The target is an ester cyclase from Bacillaceae, possibly a single domain of the protein.

Target sequence: MILLIGLERFSLMTFGALKIIGLEDKVAVRYTGHMTYKGGWEDIPSSDQRVKETGIMIIRFESGLIKEMWCEMSDLDVMNQLKK

Starting binder, a nanobody (VHH), numbered sequentially along the chain rather than by an antibody scheme: QVQLVESGGGLVQAGDSLRLACAASGITGDIDQMGWFRQAPGKEREYIARILLDGTSTYYADSVKGRYTISRDNAKNTAYLQMNSLKPEDTANYYCAAAIFVAGGHSYRYTFYWGQGTQVTVSS

In silico complex, binder last:
């Protein structure tokens, strides 16, 4: 069972290109997400910009419960998309 | 040491309300997210609600939307779950969870903590 963490600065997210690799107590998820910017990041105003994010999450479980999550996300690319 | 302690569970009748609390202690810094899960006997743990640090960005599962309200008091590091119009199907052990952002330079890292649960039983 996985705790779902919602995005506070983005909405209307859809996932593409989802890849999942499991090893021992960890799952790695490679994803592409498409979402709408709703403001609140680095003083960038919202005009409902559509952005593409890519990333990898590594999720560690203990006894079926999520315990840690490491995220690497394409933040610079998203920010460049917003600052056009 | 981070601990989450749930309270407010009990035995109630269908149609009643209950308010659960989840008090977090041993925290250094802000709790990014607080949420509630429930697990009925013989079933998988269900994610039912979550609230972000801003105190207003919320999520609810369809099974409880419109009946449950999550809130938090950041000064007390406490989340609340107001449960209205309770049904026998809401009978479960209710678990609090918290996600804490761990500073890690250029990577985002979260540590998750779980409470021990508080039982809610709704009889007809």
């Amino acid at each position: 069972m996985i705790l779902l963490i919602g995005l506070e600065r983005f909405s209307l997210m859809t996932f593409g290109a989802l890849k999942i690799i499991g090893l021992e107590d960890k799952v790695a998820v490679r994803y592409t997400g498409h979402m709408t910017y709703k403001g609140g990041w680095e003083d960038i105003p919202s005009s409902d910009q559509r952005v593409k994010e890519t990333g990898i999450m590594i999720i560690r479980f203990e006894s079926g419960l999520i315990k840690e999550m490491w995220c690497e996300m394409s933040d610079l690319d998203v920010m460049n998309q917003l600052k056009k | 040491q981070v601990q989450l302690v749930e309270s407010g569970g009990g035995l109630v009748q269908a149609g009643d309300s209950l308010r659960l609390a989840c008090a977090a202690s041993g925290i250094t810094g802000d709790i990014d997210q607080m949420g509630w899960f429930r697990q009925a006997p013989g079933k998988e743990r269900e994610y039912i609600a979550r609230i972000l640090l801003d105190g207003t960005s919320t999520y609810y599962a369809d099974s409880v939307k419109g009946r449950y309200t999550i809130s938090r008091d950041n000064a007390k590091n406490t989340a609340y779950l107001q449960m209205n119009s309770l049904k026998p199907e809401d009978t479960a052990n209710y678990y609090c969870a918290a996600a804490i952002f761990v500073a890690g330079g250029h990577s985002y890292r979260y540590t998750f903590y779980w409470g021990q649960g508080t039982q809610v039983t709704v009889s007809s």

All structures and binding effects described here are computed, and none has been measured.

The first round makes two substitutions in the binder's CDR3, Y108V/F112Q, and predicted affinity goes down sharply. In the starting design, which serves as the reference, Y108 pairs its backbone with target C71, rests against M73 and hydrogen-bonds to D75. F112 pairs with target K67 and lies among L3, I66, E68 and M69. The variant cannot be placed reliably on the target. Losing the aromatic rings is a plausible cause, though their shares cannot be separated.

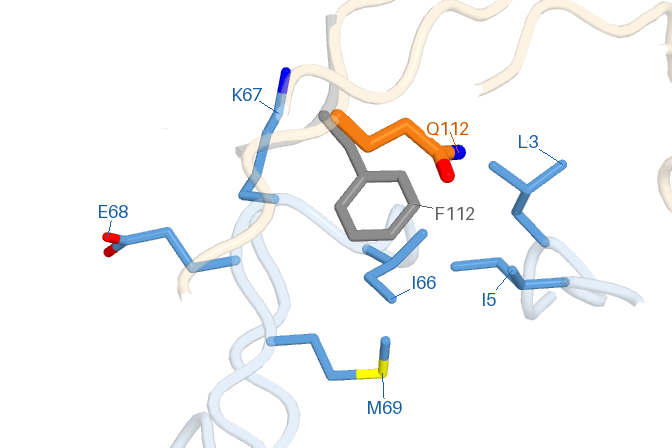
F112Q, with the variant laid onto the earlier pose near target L3, I5 and I66 to M69; the old side chain is gray, the new one orange and the target's residues blue. In every panel, a dashed line is a polar contact in that particular model; the text follows the consensus of the predictions, so the two can differ.

With D54S, in CDR2, the predicted affinity of the binder for the target rises. The aspartate only grazes target E8, whereas serine hydrogen-bonds to it through both side chain and backbone. Binder L53 also gains a backbone hydrogen bond to E8, and binder Q33 and L52 engage target G6. Replacing a negative charge beside a glutamate with a small hydrogen-bond donor probably lets the loop settle closer. This variant becomes the reference.

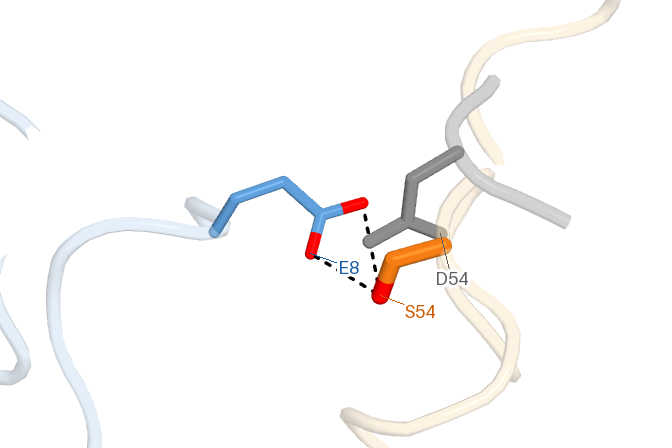
D54S beside target E8.

The binder with F112L is predicted to be a much weaker hit than the reference. Here the phenylalanine contacts target L4, I5 and the strand from I66 to M69, while the leucine variant finds no dependable binding arrangement. Because this substitution stands alone, it suggests that hydrophobicity is not enough at 112 and that the site needs the size or flat shape of the ring.

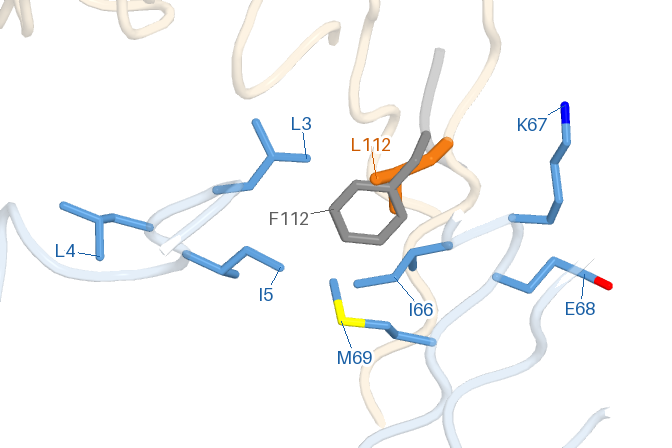
F112L among target L3 to I5 and I66 to M69.

In the next round, L52F/H106S/F112Y lowers predicted binding. In CDR2, F52 covers target G6, L7 and E8 as the leucine does, and in CDR3, S106 gives up the histidine's faint contact with target E72. Y112 keeps most of the phenylalanine's contacts and hydrogen-bonds to the backbone of target L4, but no longer reaches I5. Binder Q33, F37 and Y47 also lose contacts near the target's N-terminus, although F37 picks up I2. The added hydroxyl may disturb that segment, but no substitution is isolated.

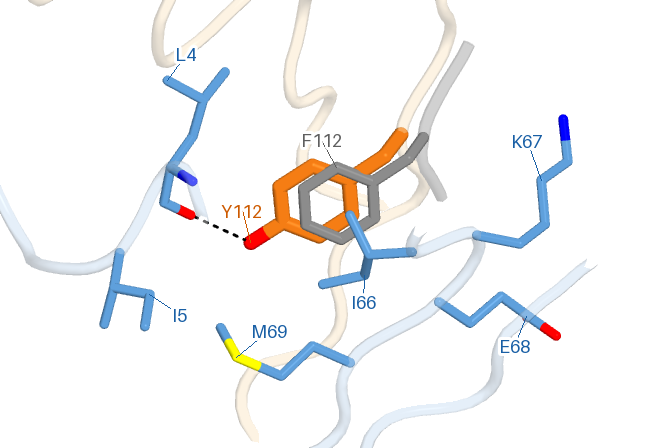
F112Y with target L4, I5 and I66 to M69.

If L52N/Y110L were made, binding to the target would probably be compromised. N52 merely brushes target G6 and E8, where leucine covers G6 through E8. In CDR3, L110 preserves the backbone pairing with target M69 but loses the tyrosine's side-chain packing against I5 and M69. Both positions give up nonpolar contact, which suggests that backbone pairing needs support from the side chains around it.

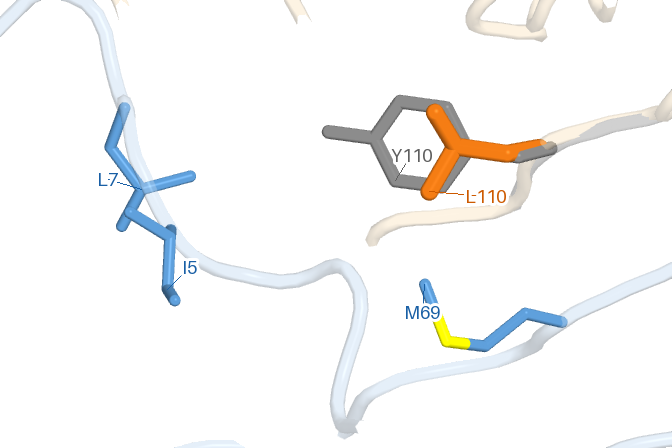
Y110L near target I5, L7 and M69.

The S57H/F112P variant's computed affinity is far lower than that of the reference, and no trustworthy model of the complex emerges. S57, in CDR2, has only a marginal contact with target E8 to lose. Proline at 112, however, removes both the ring and the backbone NH available for pairing with target K67. It is the likelier cause, although the histidine is not tested separately.

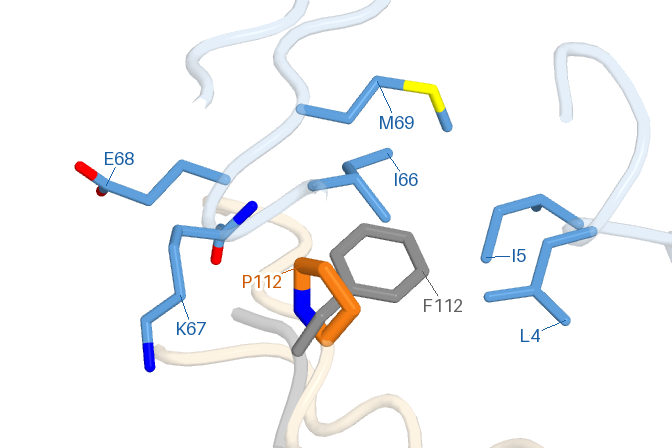
F112P, with the variant laid onto the earlier pose near target L4, I5 and I66 to M69.

Predicted affinity for the Q33L/L52H variant goes down. Q33, in CDR1, hydrogen-bonds to the backbone of target G6 and touches I5. Leucine keeps the I5 contact but has no side-chain group to make that bond. H52 retains target E8 while losing G6 and L7, and framework Y47 lets go of target L3 and L4. The target's N-terminal loop seems to need both polar partners for its backbone and nonpolar cover.

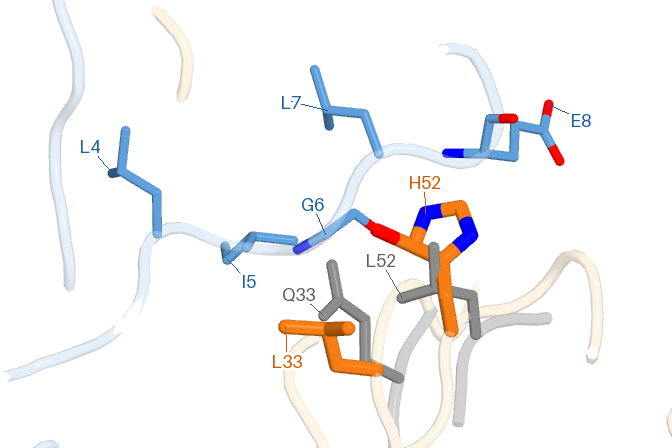
L52H and Q33L along target L4 to E8.

With L52F/S57T/Y110F, modelled affinity rises. F52 spans target G6 to E8 as before, while T57 turns the serine's marginal contact with E8 into a hydrogen bond and close packing. F110 keeps both the backbone pairing and the packing with target M69, though not the contact with I5. Binder Q33 moves its packing from target I5 to L4 and bonds to the L4 backbone, and binder R50 bonds to the backbone of I5. T57 shows the clearest local gain, but the credit belongs to the set, and all three substitutions enter the reference.

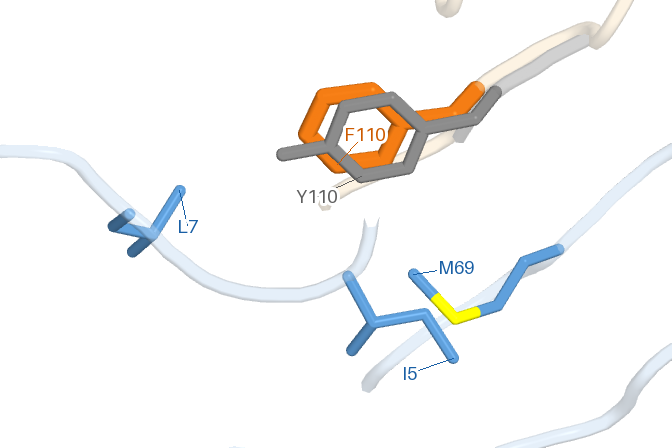
Y110F near target I5, L7 and M69.

The binder with F52Y/A97H is a weaker predicted hit than the reference. Y52 keeps the ring's contacts and adds a hydrogen bond to the backbone of target G6. H97, at the base of CDR3, presses against target L4, which alanine scarcely reaches. Meanwhile binder Q33 and F37 lose their hold on L4, although Y47 gains contact with it. The histidine may displace better partners, but the contacts do not settle which substitution is responsible.

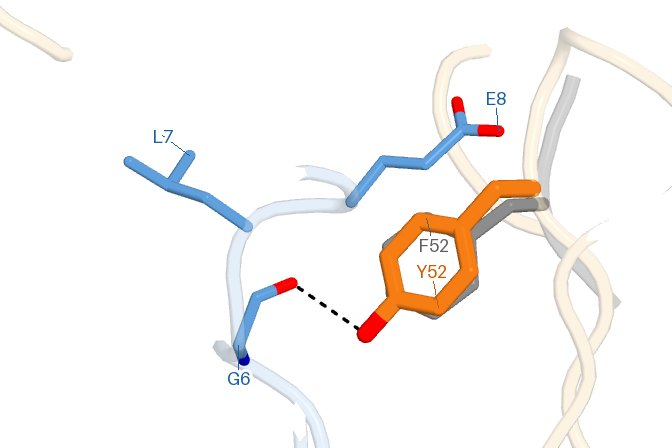
F52Y against target G6, L7 and E8.

In the following round, F52Y/F112N greatly lowers predicted binding. Y52 behaves as in the previous round. N112 keeps the backbone pairing with target K67 and hydrogen-bonds to the backbone of I66, but gives up the ring's contacts with L4, E68 and M69. Binder R50 also loses its bond to target I5, and W114 its packing against I66. Since the other F52Y variant suffers less, the asparagine probably accounts for much of the drop, its polar bonds being a poor exchange for a buried ring.

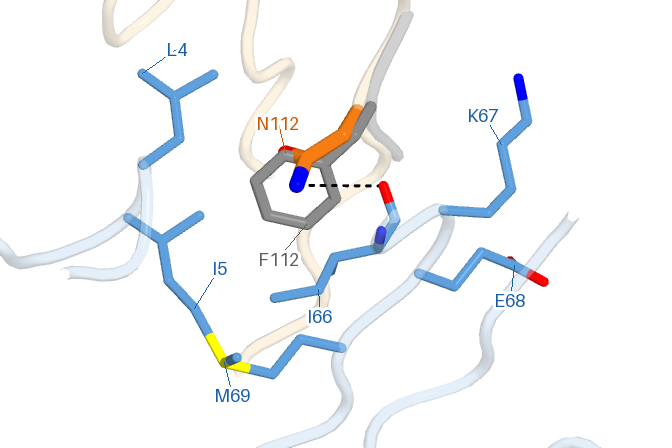
F112N with target L4, I5 and I66 to M69.

If Q33S/S54D were made, binding would probably be severely compromised. Serine at 33 appears too short to replace the glutamine's hydrogen bonds to the backbone of target L4 and G6, and only skims L3. D54 loses the bond to target E8 and restores the negative charge whose removal helped earlier. The binder moves on the target, with R50 parting from the I5 backbone and F52 from G6.

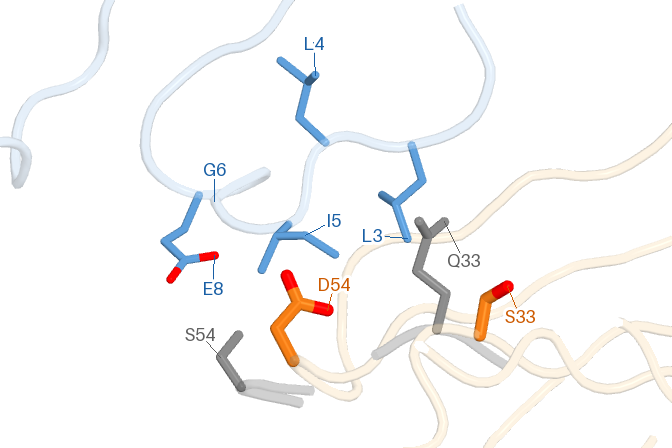
Q33S and S54D with target L3 to G6 and E8.

Seemingly, the R50P/L53V/S54V variant's predicted affinity is far lower than that of the reference. R50 lies against target L4 and bonds to the I5 backbone, S54 bonds to E8, and L53 just reaches E8. None of the three CDR2 replacements holds a lasting contact. The binder sits differently, and its Q33 loses the bonds to target L4 and G6. Proline and valine lack side-chain donors, and proline may also distort the base of the loop.

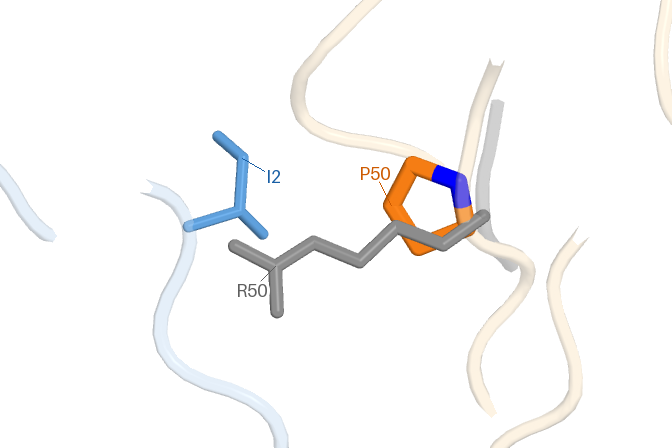
R50P, with the old binder laid onto the new pose, near target I2.

Predicted affinity for the R50N/L53I/S54G variant goes down. The shorter N50 hardly reaches target L4 and loses the bond to I5, while I53 remains as peripheral as the leucine. G54 still hydrogen-bonds to target E8 through its backbone, which may help explain why the loss is milder than in the preceding round. Even so, binder T57 loses its bond to target E8, and Q33 its bond to G6, suggesting that these polar contacts depend on one another.

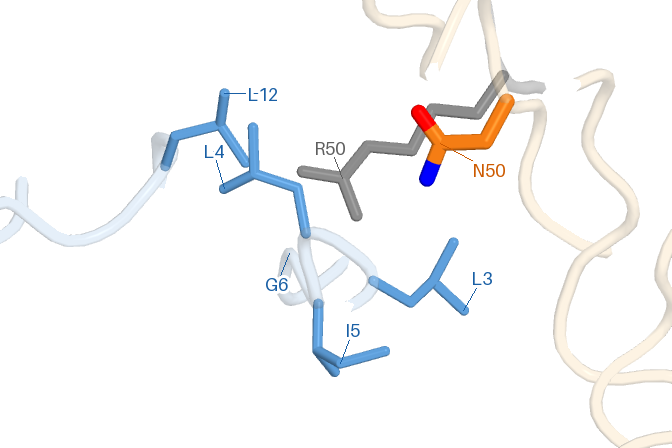
R50N with target L3 to G6 and L12.

With Y108E, the computed affinity of the binder falls. In the reference, the tyrosine lies against target L7, M73 and D75 and hydrogen-bonds to R9 and D75. Glutamate retains the backbone pairing with target C71 and the M73 contact, but loses the rest and brings a negative charge close to D75. Repulsion and the missing ring probably both contribute, and no compensating salt bridge to target R9 appears.

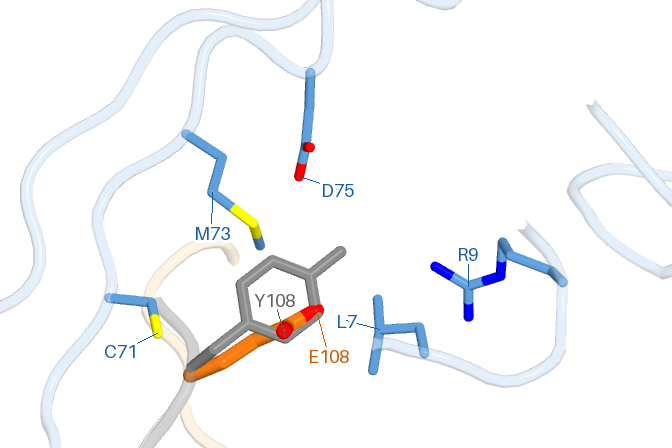
Y108E among target L7, R9, C71, M73 and D75.

The binder with A99V/H106S is predicted to be a much stronger hit than the reference. V99, in CDR3, offers a larger nonpolar side chain to target L4, which the alanine already touches. Whereas H106 only grazes target E72, S106 pairs its backbone with M73 and contacts D75, extending the pairing along the target strand. Binder F101 and F110 gain target L7, and F110 also reaches M73. H106S makes no such contacts in the earlier L52F/H106S/F112Y variant, so its effect appears to depend on V99 or on the other substitutions kept since. Both changes are carried into the reference.

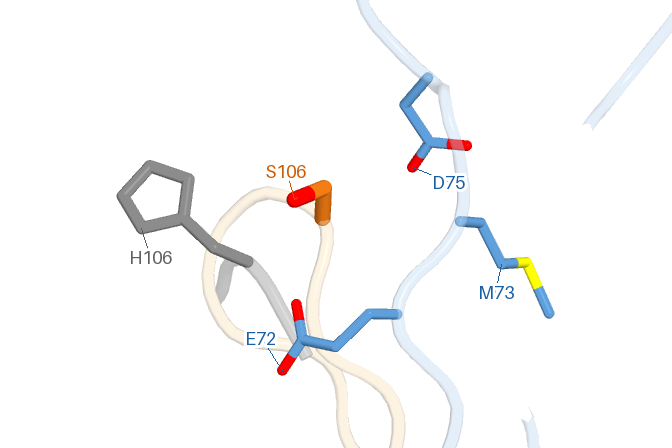
H106S beside target E72, M73 and D75.

In the next round, G35P/F110S sharply lowers predicted binding. F110 now lies among target L7, M69, C71 and M73, and serine keeps only the backbone pairing with M69, probably leaving this nonpolar patch uncovered. In CDR1, P35 loses the glycine's slight contact with target L4, and binder Q33 and R50 stop packing against L4 as well. Strain from the proline could add to the cost of the lost ring.

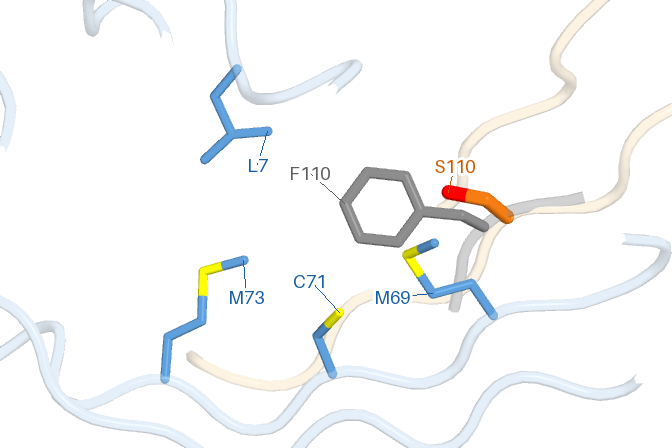
F110S with target L7, M69, C71 and M73.

If T58K/I100P/F101V were made, binding would probably be weakened. Binder positions 58, in CDR2, and 100, in CDR3, make no sustained contact with the target before or after. V101 loses the phenylalanine's contact with target L7, and binder D32 comes near the like-charged target E8. These changes could explain the decline, as could an effect of proline on the shape of CDR3.

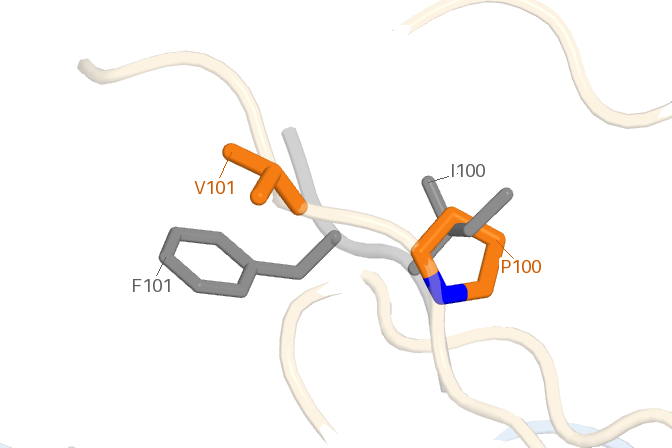
F101V and I100P, with the old binder laid onto the new pose and no target residue close enough to be drawn.

The Y108I variant's modelled affinity is far lower than that of the reference. Isoleucine keeps the pairing with target C71 and the contact with M73, but loses L7 and the hydrogen bonds to R9 and D75. Binder F101 also loses target L7, and F110 loses M73. The tyrosine therefore seems to support a cluster of aromatic side chains as well as making its own polar contacts.

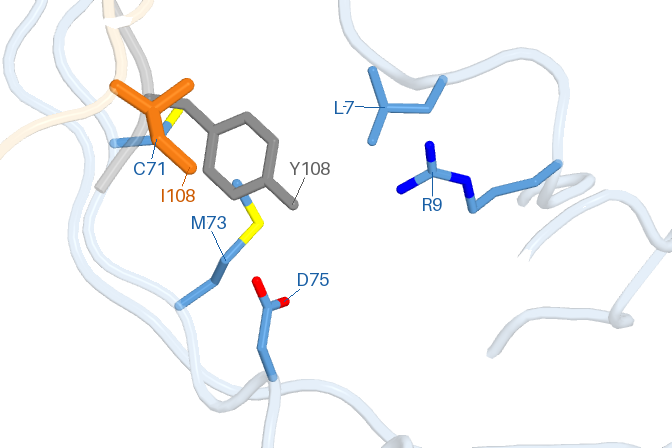
Y108I among target L7, R9, C71, M73 and D75.

The best design overall is the reference established by A99V/H106S. It carries L52F/D54S/S57T/A99V/H106S/Y110F, is predicted to bind far better than the starting design, and has a confidently modelled interface.

Final sequence: QVQLVESGGGLVQAGDSLRLACAASGITGDIDQMGWFRQAPGKEREYIARIFLSGTTTYYADSVKGRYTISRDNAKNTAYLQMNSLKPEDTANYYCAAVIFVAGGSSYRFTFYWGQGTQVTVSS

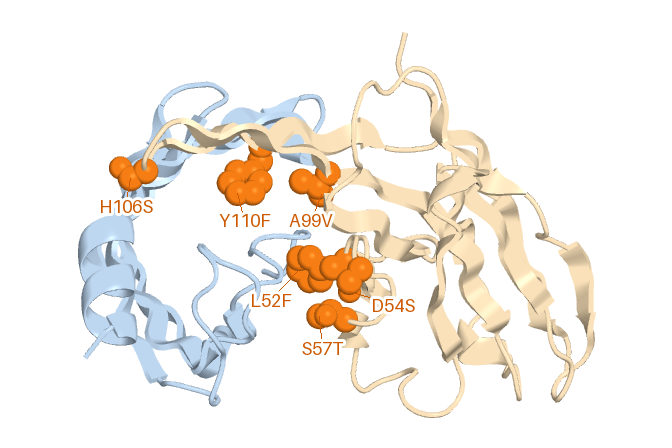
The final complex, with the target pale blue, the binder pale orange and the side chains that differ from the start shown as orange spheres.

For this target, the predictions favor a CDR3 that runs alongside the target strand, with binder positions 112, 110, 108 and 106 pairing their backbones with target K67, M69, C71 and M73. They favor phenylalanine at 112, an aromatic ring at 110 and tyrosine at 108, where the hydroxyl can reach target R9 and D75. Serine at 106 is favored together with valine at 99 against target L4, and F101 adds cover for target L7. Binder S107, R109 and W114 complete this face by contacting target E72, E68 and W70, and L65 and I66, respectively, though none of the three is varied.

On the target's N-terminal loop, the predictions favor long hydrogen-bond donors, binder Q33 and R50, for the backbone of L4 to G6, and leucine or phenylalanine at 52 across G6 to E8. Small hydroxyl side chains at binder 54 and 57 suit target E8. The changes to avoid are acidic residues facing target E8 or D75, nonaromatic replacements at binder 108, 110 and 112, and shortened donors at 33 and 50. Proline is also disfavored wherever it is tried, although it is always accompanied by other substitutions.